# Antibody Fv variants against a DUF2007 domain-containing protein

The target is a DUF2007 domain-containing protein from Methanomicrobiaceae.

Target sequence: MVIRVHEQKDLIEKVKLVFSNYTDLDIVMGELASLGFLRTGGNPDILALENTELELYIHINIDNNEKILNYEVLTFDDIKKSLE

Starting Fv, numbered sequentially along each chain (H: heavy, L: light): VH: QVQLTESGPGLVAPSQSLSITCTVSGFLLMFWDIHWVRQPPGKGLEWLVVIEYDGDEHYNSALKSRLSISKDNSKSQVFLKMNSLQTDDTAMYYCARGKTMLYWGQGTTLTVSS VL: DIELTQSPATLSVTPGDSVSLSCRASQSVGNKLHWYQQKSHESPRLLIKYTSIRLSGIPSRFSGSGSGTDFTLSINSVETEDFGMYFCQQDESDVNTFGGGTKLEIK

The two are predicted to dock like this:
Amino acid sequence: MVIRVHEQKDLIEKVKLVFSNYTDLDIVMGELASLGFLRTGGNPDILALENTELELYIHINIDNNEKILNYEVLTFDDIKKSLE
Amino acid sequence: QVQLTESGPGLVAPSQSLSITCTVSGFLLMFWDIHWVRQPPGKGLEWLVVIEYDGDEHYNSALKSRLSISKDNSKSQVFLKMNSLQTDDTAMYYCARGKTMLYWGQGTTLTVSS
Amino acid sequence: DIELTQSPATLSVTPGDSVSLSCRASQSVGNKLHWYQQKSHESPRLLIKYTSIRLSGIPSRFSGSGSGTDFTLSINSVETEDFGMYFCQQDESDVNTFGGGTKLEIK
Repeated sequence: MVIRVHEQKDLIEKVKLVFSNYTDLDIVMGELASLGFLRTGGNPDILALENTELELYIHINIDNNEKILNYEVLTFDDIKKSLE
Repeated sequence: QVQLTESGPGLVAPSQSLSITCTVSGFLLMFWDIHWVRQPPGKGLEWLVVIEYDGDEHYNSALKSRLSISKDNSKSQVFLKMNSLQTDDTAMYYCARGKTMLYWGQGTTLTVSS
Repeated sequence: DIELTQSPATLSVTPGDSVSLSCRASQSVGNKLHWYQQKSHESPRLLIKYTSIRLSGIPSRFSGSGSGTDFTLSINSVETEDFGMYFCQQDESDVNTFGGGTKLEIK
């Protein structure tokens, strides 16, 4: 699978901008959906989203009232390395 | 702001079917589970069904043969159907968001009476 | 389905009393036991999730404990706004269930 590195970096920057511009979880999720992210799972404290075309994951850590604590953007390669 | 609003027919005759709609705002249904819960007058809460963010459905085992749930993500609507209504289906019907139901609608009353 | 049995059905207390509400599951639910408060003419309100995690805005006089099949909601020094119904709920199974409820009322 060929990774489009330039487009991937651009998407990472757009994601960072979403989190810098918005603090409300439901607004953030709507903005991420417009960038092509879909929810793929997560445990109770983490929402897991994926953009399959550009091979990115987002993990959003939420508090007990479903408010954003922090986030992490991961490539598919990052995930493969963490399973080692 | 997260809001859920139930709407339904109010009064239905026995043996007819129920159709209730949960209309949501302030969030996308594609990201959240939606539950239906009912409460007969003066009684406790009874969980009915969930439609999960990905479309998976799980039903109260005793009612499964009479219930169905569906949603339209683009219209922000979740639909509950219940067939073969009887008087003991009279209750307040709520929808609620989340795996742990943090956000609830105000409920809509269904009366099943001949 | 997993049955949840709440006891007692009614607690009659004076403000300032401390109380414990019991919820027993017919089989283990791990820590996936949640507590709701419902006041007259209102929708249920989630108080505590996963046995012991109090939601933001819930007074510290509320606490939850237990594991597996036996769970307790404790209220230290009941206040007048605490009167109402309390329900436990499990989501360990795909099929959720609620307990029958405990009514907390003024003596």

All structures and binding outcomes here are predictions from a computer model's assessment of the interface, and none has been measured.

## H:Phe27Tyr

The first design adds a hydroxyl to H:Phe27, a CDR-H1 residue whose ring rests against target Asp26. The change is predicted to be very harmful, and the model can no longer place the antibody reliably. The site may lack room for a longer aromatic side chain. The starting sequence remains the incumbent, the best design so far.

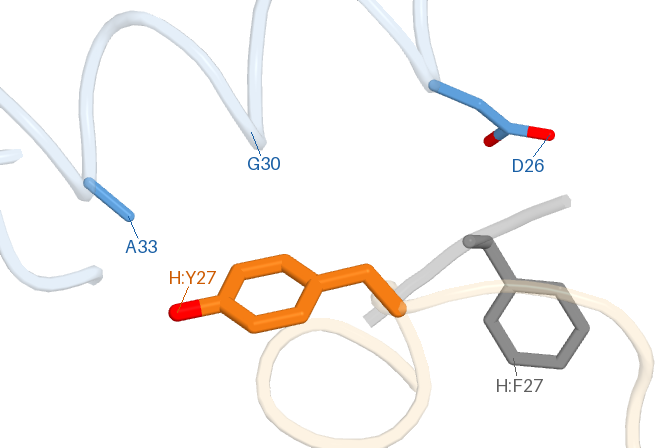
H:Phe27Tyr near target Asp26, Gly30 and Ala33, with the old side chain gray, the new one orange and target residues blue. Throughout, dashed lines are the polar contacts of just the one model drawn; the discussion ignores those that don't recur across predictions.

## H:Tyr103Asn and L:Leu55Gln

Amides replace H:Tyr103 in CDR-H3, which grazes target Glu66 and Lys67, and L:Leu55 in CDR-L2, which lies against Asn65. By the model, this design is far less likely to bind. No dependable pose emerges. Lost nonpolar packing could be responsible, but the two changes cannot be judged separately.

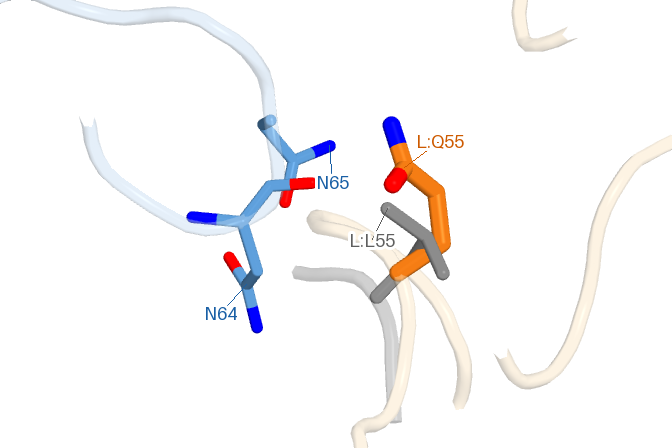
L:Leu55Gln overlaid on the incumbent's pose, beside target Asn64 and Asn65.

## H:Phe27Trp

A larger indole replaces the H:Phe27 ring that meets target Asp26. This is computed to be unfavorable, and the antibody's placement is uncertain. As with tyrosine, extra bulk may be hard to accommodate.

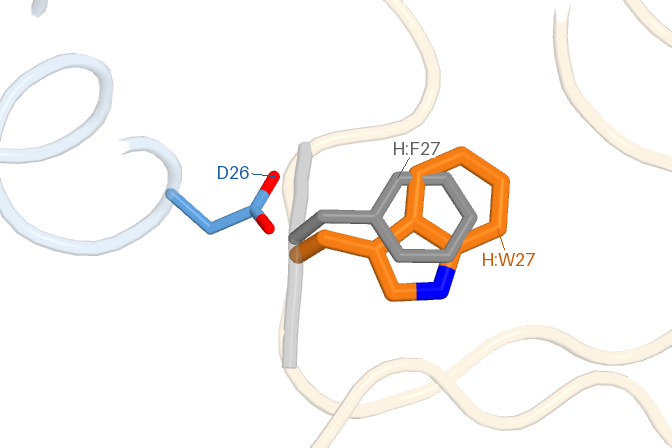
H:Phe27Trp beside target Asp26.

## L:Ile53Leu

In CDR-L2, L:Ile53 contacts target Asn64 and is exchanged for its isomer leucine. The change is predicted to be helpful, and this design becomes the incumbent. Leucine meets the same asparagine, so the contacts do not explain the gain. Moving the branch away from the β-carbon may suit the loop better.

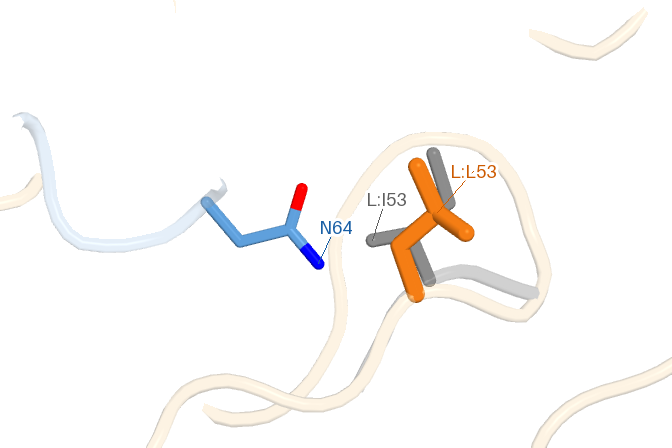
L:Ile53Leu next to target Asn64.

## H:Phe27Asn

H:Phe27, the ring against target Asp26, now becomes a small, polar asparagine. The model finds the design less likely to bind than the incumbent. H:Asn27 makes no lasting contact, while neighboring H:Leu28 settles against target Asp26 and Met29, and the contact with Asn64 passes from L:Leu53 to L:Leu55. Taken together, the substitutions at H:27 suggest a preference for a nonpolar ring of phenylalanine's size.

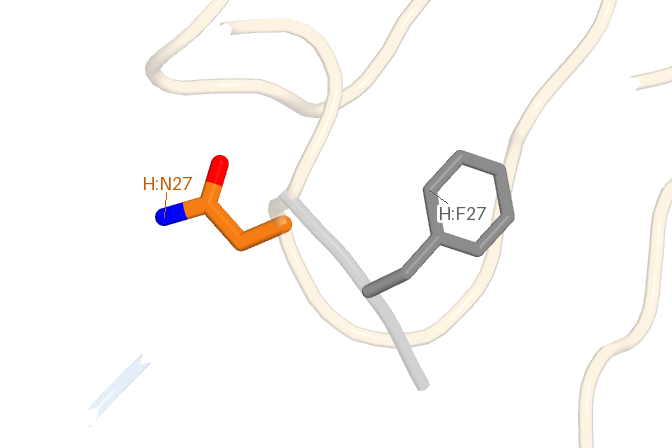
H:Phe27Asn with the incumbent overlaid on the new pose and no target residue near enough to draw.

## H:Leu28Ile and H:Tyr53Gly

Isoleucine replaces H:Leu28 of CDR-H1, which only brushes target Gly30 and Ala33. Glycine replaces H:Tyr53 of CDR-H2, which lies against target Arg39 and hydrogen-bonds to the Gly41 backbone. The pair is computed to be strongly unfavorable, leaving no trustworthy pose. Removing the ring and loosening the loop is a plausible cause, although neither change is isolated.

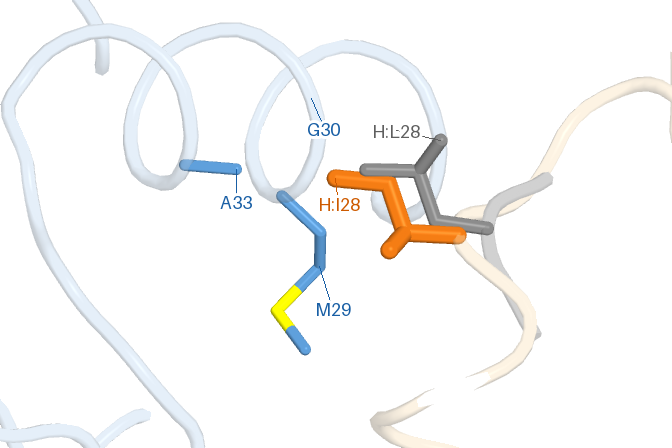
H:Leu28Ile superimposed on the incumbent's pose, with target Met29, Gly30 and Ala33.

## L:Leu55Tyr

This design puts tyrosine where L:Leu55 touches target Asn65. Binding becomes much less likely, by the model, and the complex has no reliable arrangement. A long, rigid ring may not fit the space that leucine fills.

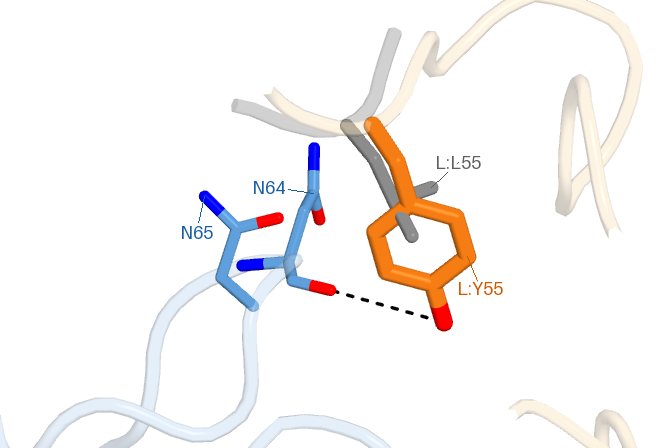
L:Leu55Tyr alongside target Asn64 and Asn65.

## H:Phe31Trp and H:Arg97Gln

H:Phe31 in CDR-H1 nestles among target Met29, Ala33, Leu38, Arg39 and Leu49, with a backbone hydrogen bond to Arg39. H:Arg97 in CDR-H3 forms salt bridges with target Asp26 and Glu66. Changing them to tryptophan and glutamine, respectively, is predicted to be severely harmful. The resulting pose is too uncertain to interpret. Tryptophan may overfill a largely hydrophobic pocket, and neutral glutamine cannot form salt bridges, so either or both could account for the loss.

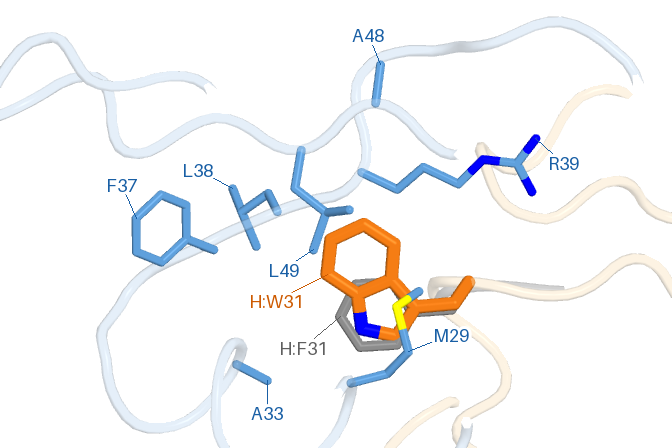
H:Phe31Trp laid over the incumbent's pose, among target Met29, Ala33, Phe37, Leu38, Arg39 and Leu49.

## H:Tyr53Thr

Threonine keeps a hydroxyl but removes the ring with which H:Tyr53 reaches target Arg39 and the Gly41 backbone. The result is computed to be unfavorable. H:Thr53 has no consistent contact with the target, although L:Arg54 gains a backbone hydrogen bond to Asn64. Threonine is probably too short to span the gap.

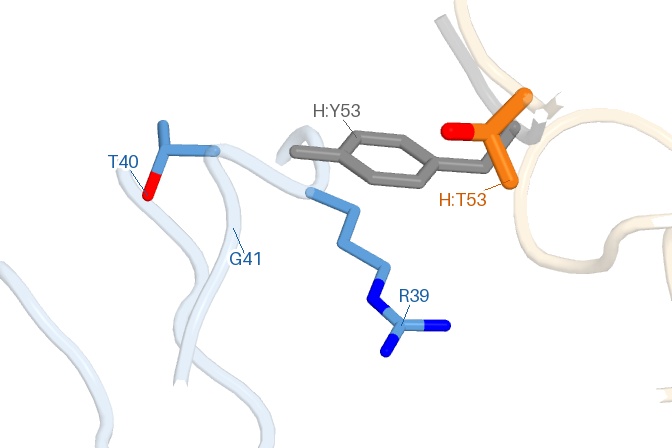
H:Tyr53Thr with target Arg39, Thr40 and Gly41.

## H:Tyr103Pro

H:Tyr103, in only glancing contact with target Asn65, Glu66 and Lys67, becomes proline. The model rates this design far less likely to bind and finds no convincing pose. Such light contacts hardly explain so large a loss. Since the design carrying asparagine here also fares poorly, tyrosine may support the shape of CDR-H3, which proline could further distort.

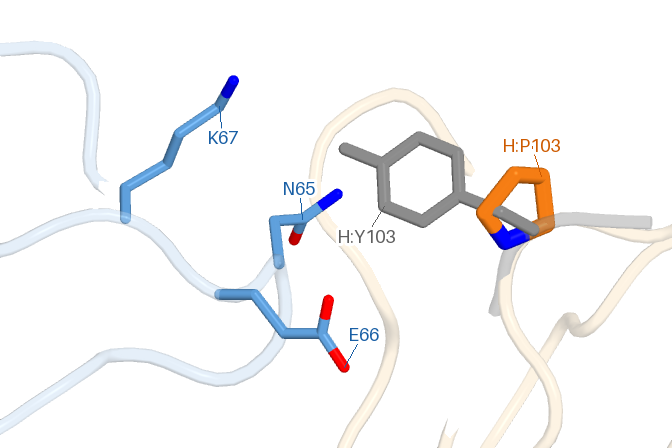
H:Tyr103Pro placed on the incumbent's pose, near target Asn65, Glu66 and Lys67.

## L:Leu53Val

L:Leu53, resting on target Asn64, is shortened to valine. The change is predicted to be harmful, even though valine still touches Asn64. Valine and isoleucine both trail leucine, which points to their shared β-branching as a possible cause.

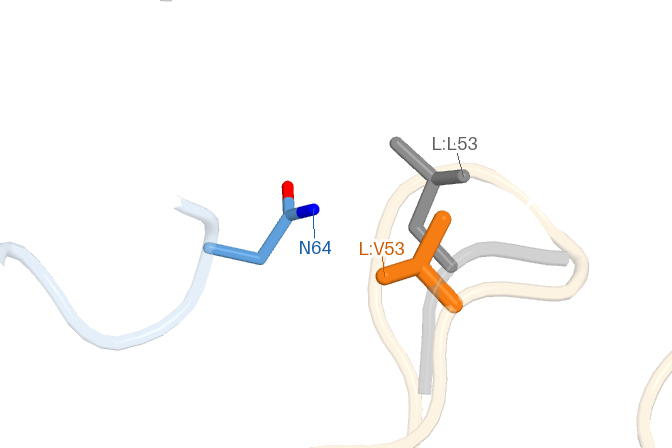
L:Leu53Val beside target Asn64.

## L:Leu53Asn

Asparagine, similar in shape but polar, takes the place of L:Leu53 against target Asn64. Computed to be favorable, the change is carried into a new incumbent. L:Asn53 only skims Asn64, while L:Leu55 now leans on that residue. Close packing from L:53 therefore seems dispensable, and an amide without β-branching may sit more comfortably beside this polar target loop.

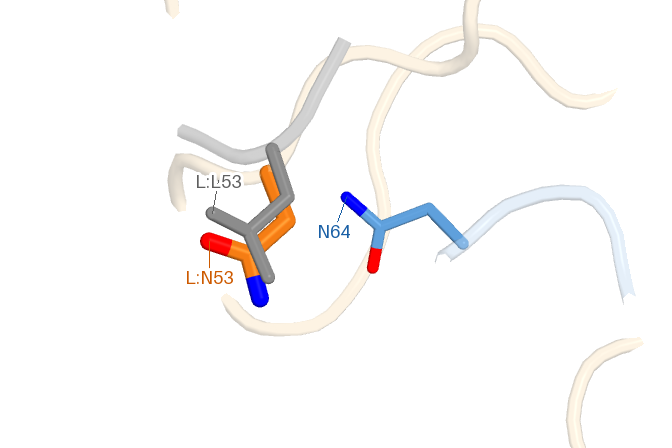
L:Leu53Asn near target Asn64.

## H:Tyr53Trp and L:Ser56Gly

Tryptophan replaces H:Tyr53, which in this incumbent contacts only target Arg39. Glycine replaces L:Ser56 of CDR-L2, which hydrogen-bonds to target Asn65 through both backbone and side chain. By the model, the design is more likely to bind, and it becomes the incumbent. H:Trp53 spreads across Arg39, Thr40 and Gly41, while L:Gly56 keeps the backbone bond. Broader coverage of the target strand may explain the gain, but glycine's flexibility could also contribute, and neither change is tested alone.

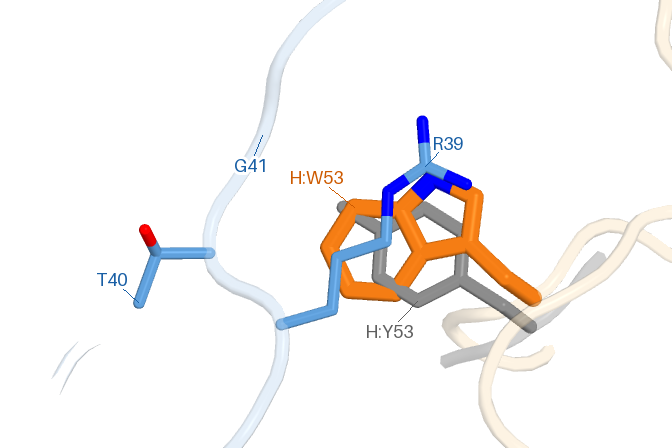
H:Tyr53Trp with target Arg39, Thr40 and Gly41.

## H:Leu102Gln and L:Gly56Leu

H:Leu102 in CDR-H3, which sits against target Asn65 and Glu66, becomes glutamine, and L:Gly56, with its backbone bond to Asn65, becomes leucine. Together the changes are predicted to be highly harmful, and the binding mode is unresolved. Glutamine may weaken nonpolar packing, or leucine may crowd the target loop, but their shares are unknown.

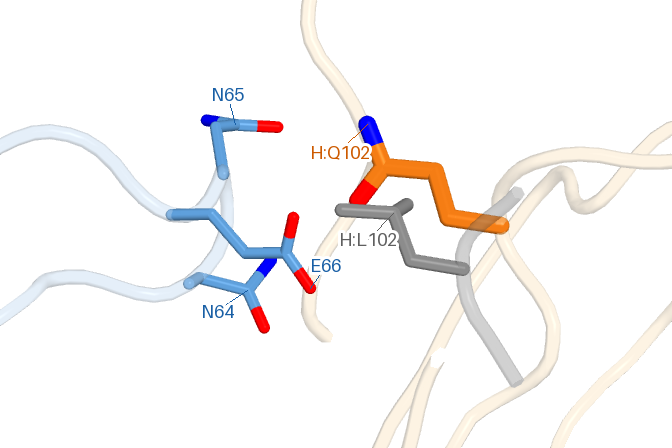
H:Leu102Gln next to target Asn64, Asn65 and Glu66.

## L:Tyr50Ile

L:Tyr50 of CDR-L2 lies against target Pro44 and is changed to isoleucine. This is computed to be unfavorable, so the incumbent stands. L:Ile50 makes no stable contact with the target. Aromatic faces often stack well on proline, and the shorter aliphatic side chain probably cannot reproduce that interaction.

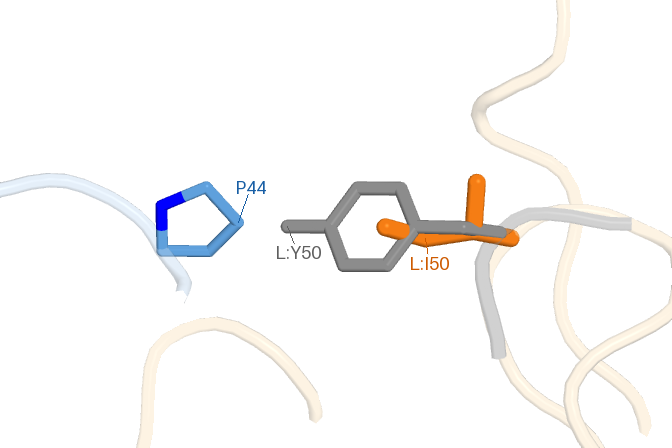
L:Tyr50Ile beside target Pro44.

## The resulting design: H:Tyr53Trp, L:Ile53Asn and L:Ser56Gly

The best design overall carries these three changes. It has a confidently predicted interface and is, by the model, far more likely to bind than the starting Fv.

Final sequence: VH: QVQLTESGPGLVAPSQSLSITCTVSGFLLMFWDIHWVRQPPGKGLEWLVVIEWDGDEHYNSALKSRLSISKDNSKSQVFLKMNSLQTDDTAMYYCARGKTMLYWGQGTTLTVSS VL: DIELTQSPATLSVTPGDSVSLSCRASQSVGNKLHWYQQKSHESPRLLIKYTSNRLGGIPSRFSGSGSGTDFTLSINSVETEDFGMYFCQQDESDVNTFGGGTKLEIK

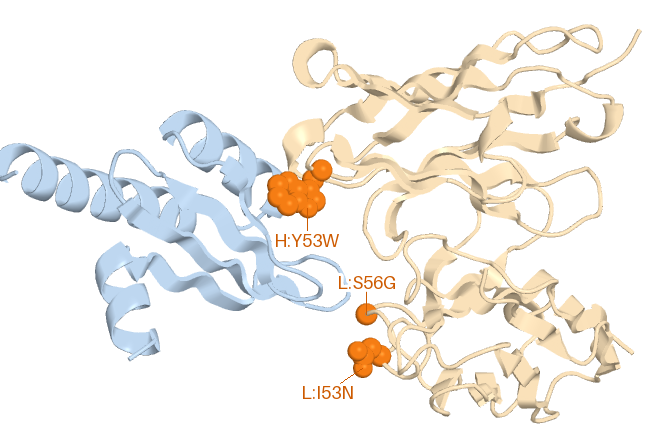
The whole final complex, with the target pale blue, the binder pale orange and side chains that differ from the start as orange spheres.

## What the target wants from a binder

On the heavy chain, the predictions favor aromatic residues against the target's helix and strand. H:Phe27 rests on Asp26, H:Phe31 fills the pocket around Met29 and Leu38, and H:Trp53 covers Arg39 to Gly41. H:Trp32, never varied, touches Leu25 and Glu66 and hydrogen-bonds to Asp26. The positive charge of H:Arg97 complements Asp26 and Glu66, though it and H:Phe31 are only tested together.

Around target Asn64 to Glu66, the favored design uses more modest side chains: leucines at H:102 and L:55, asparagine at L:53 and glycine at L:56. The unvaried framework residue L:Lys49 bonds to the Asn64 backbone, and the ring of L:Tyr50 meets Pro44.

The predictions argue against enlarging or removing the ring at H:27, short residues at H:53, β-branching at L:53, a bulky ring at L:55, and giving up L:Tyr50 or H:Tyr103, even though the latter makes little direct contact with the target.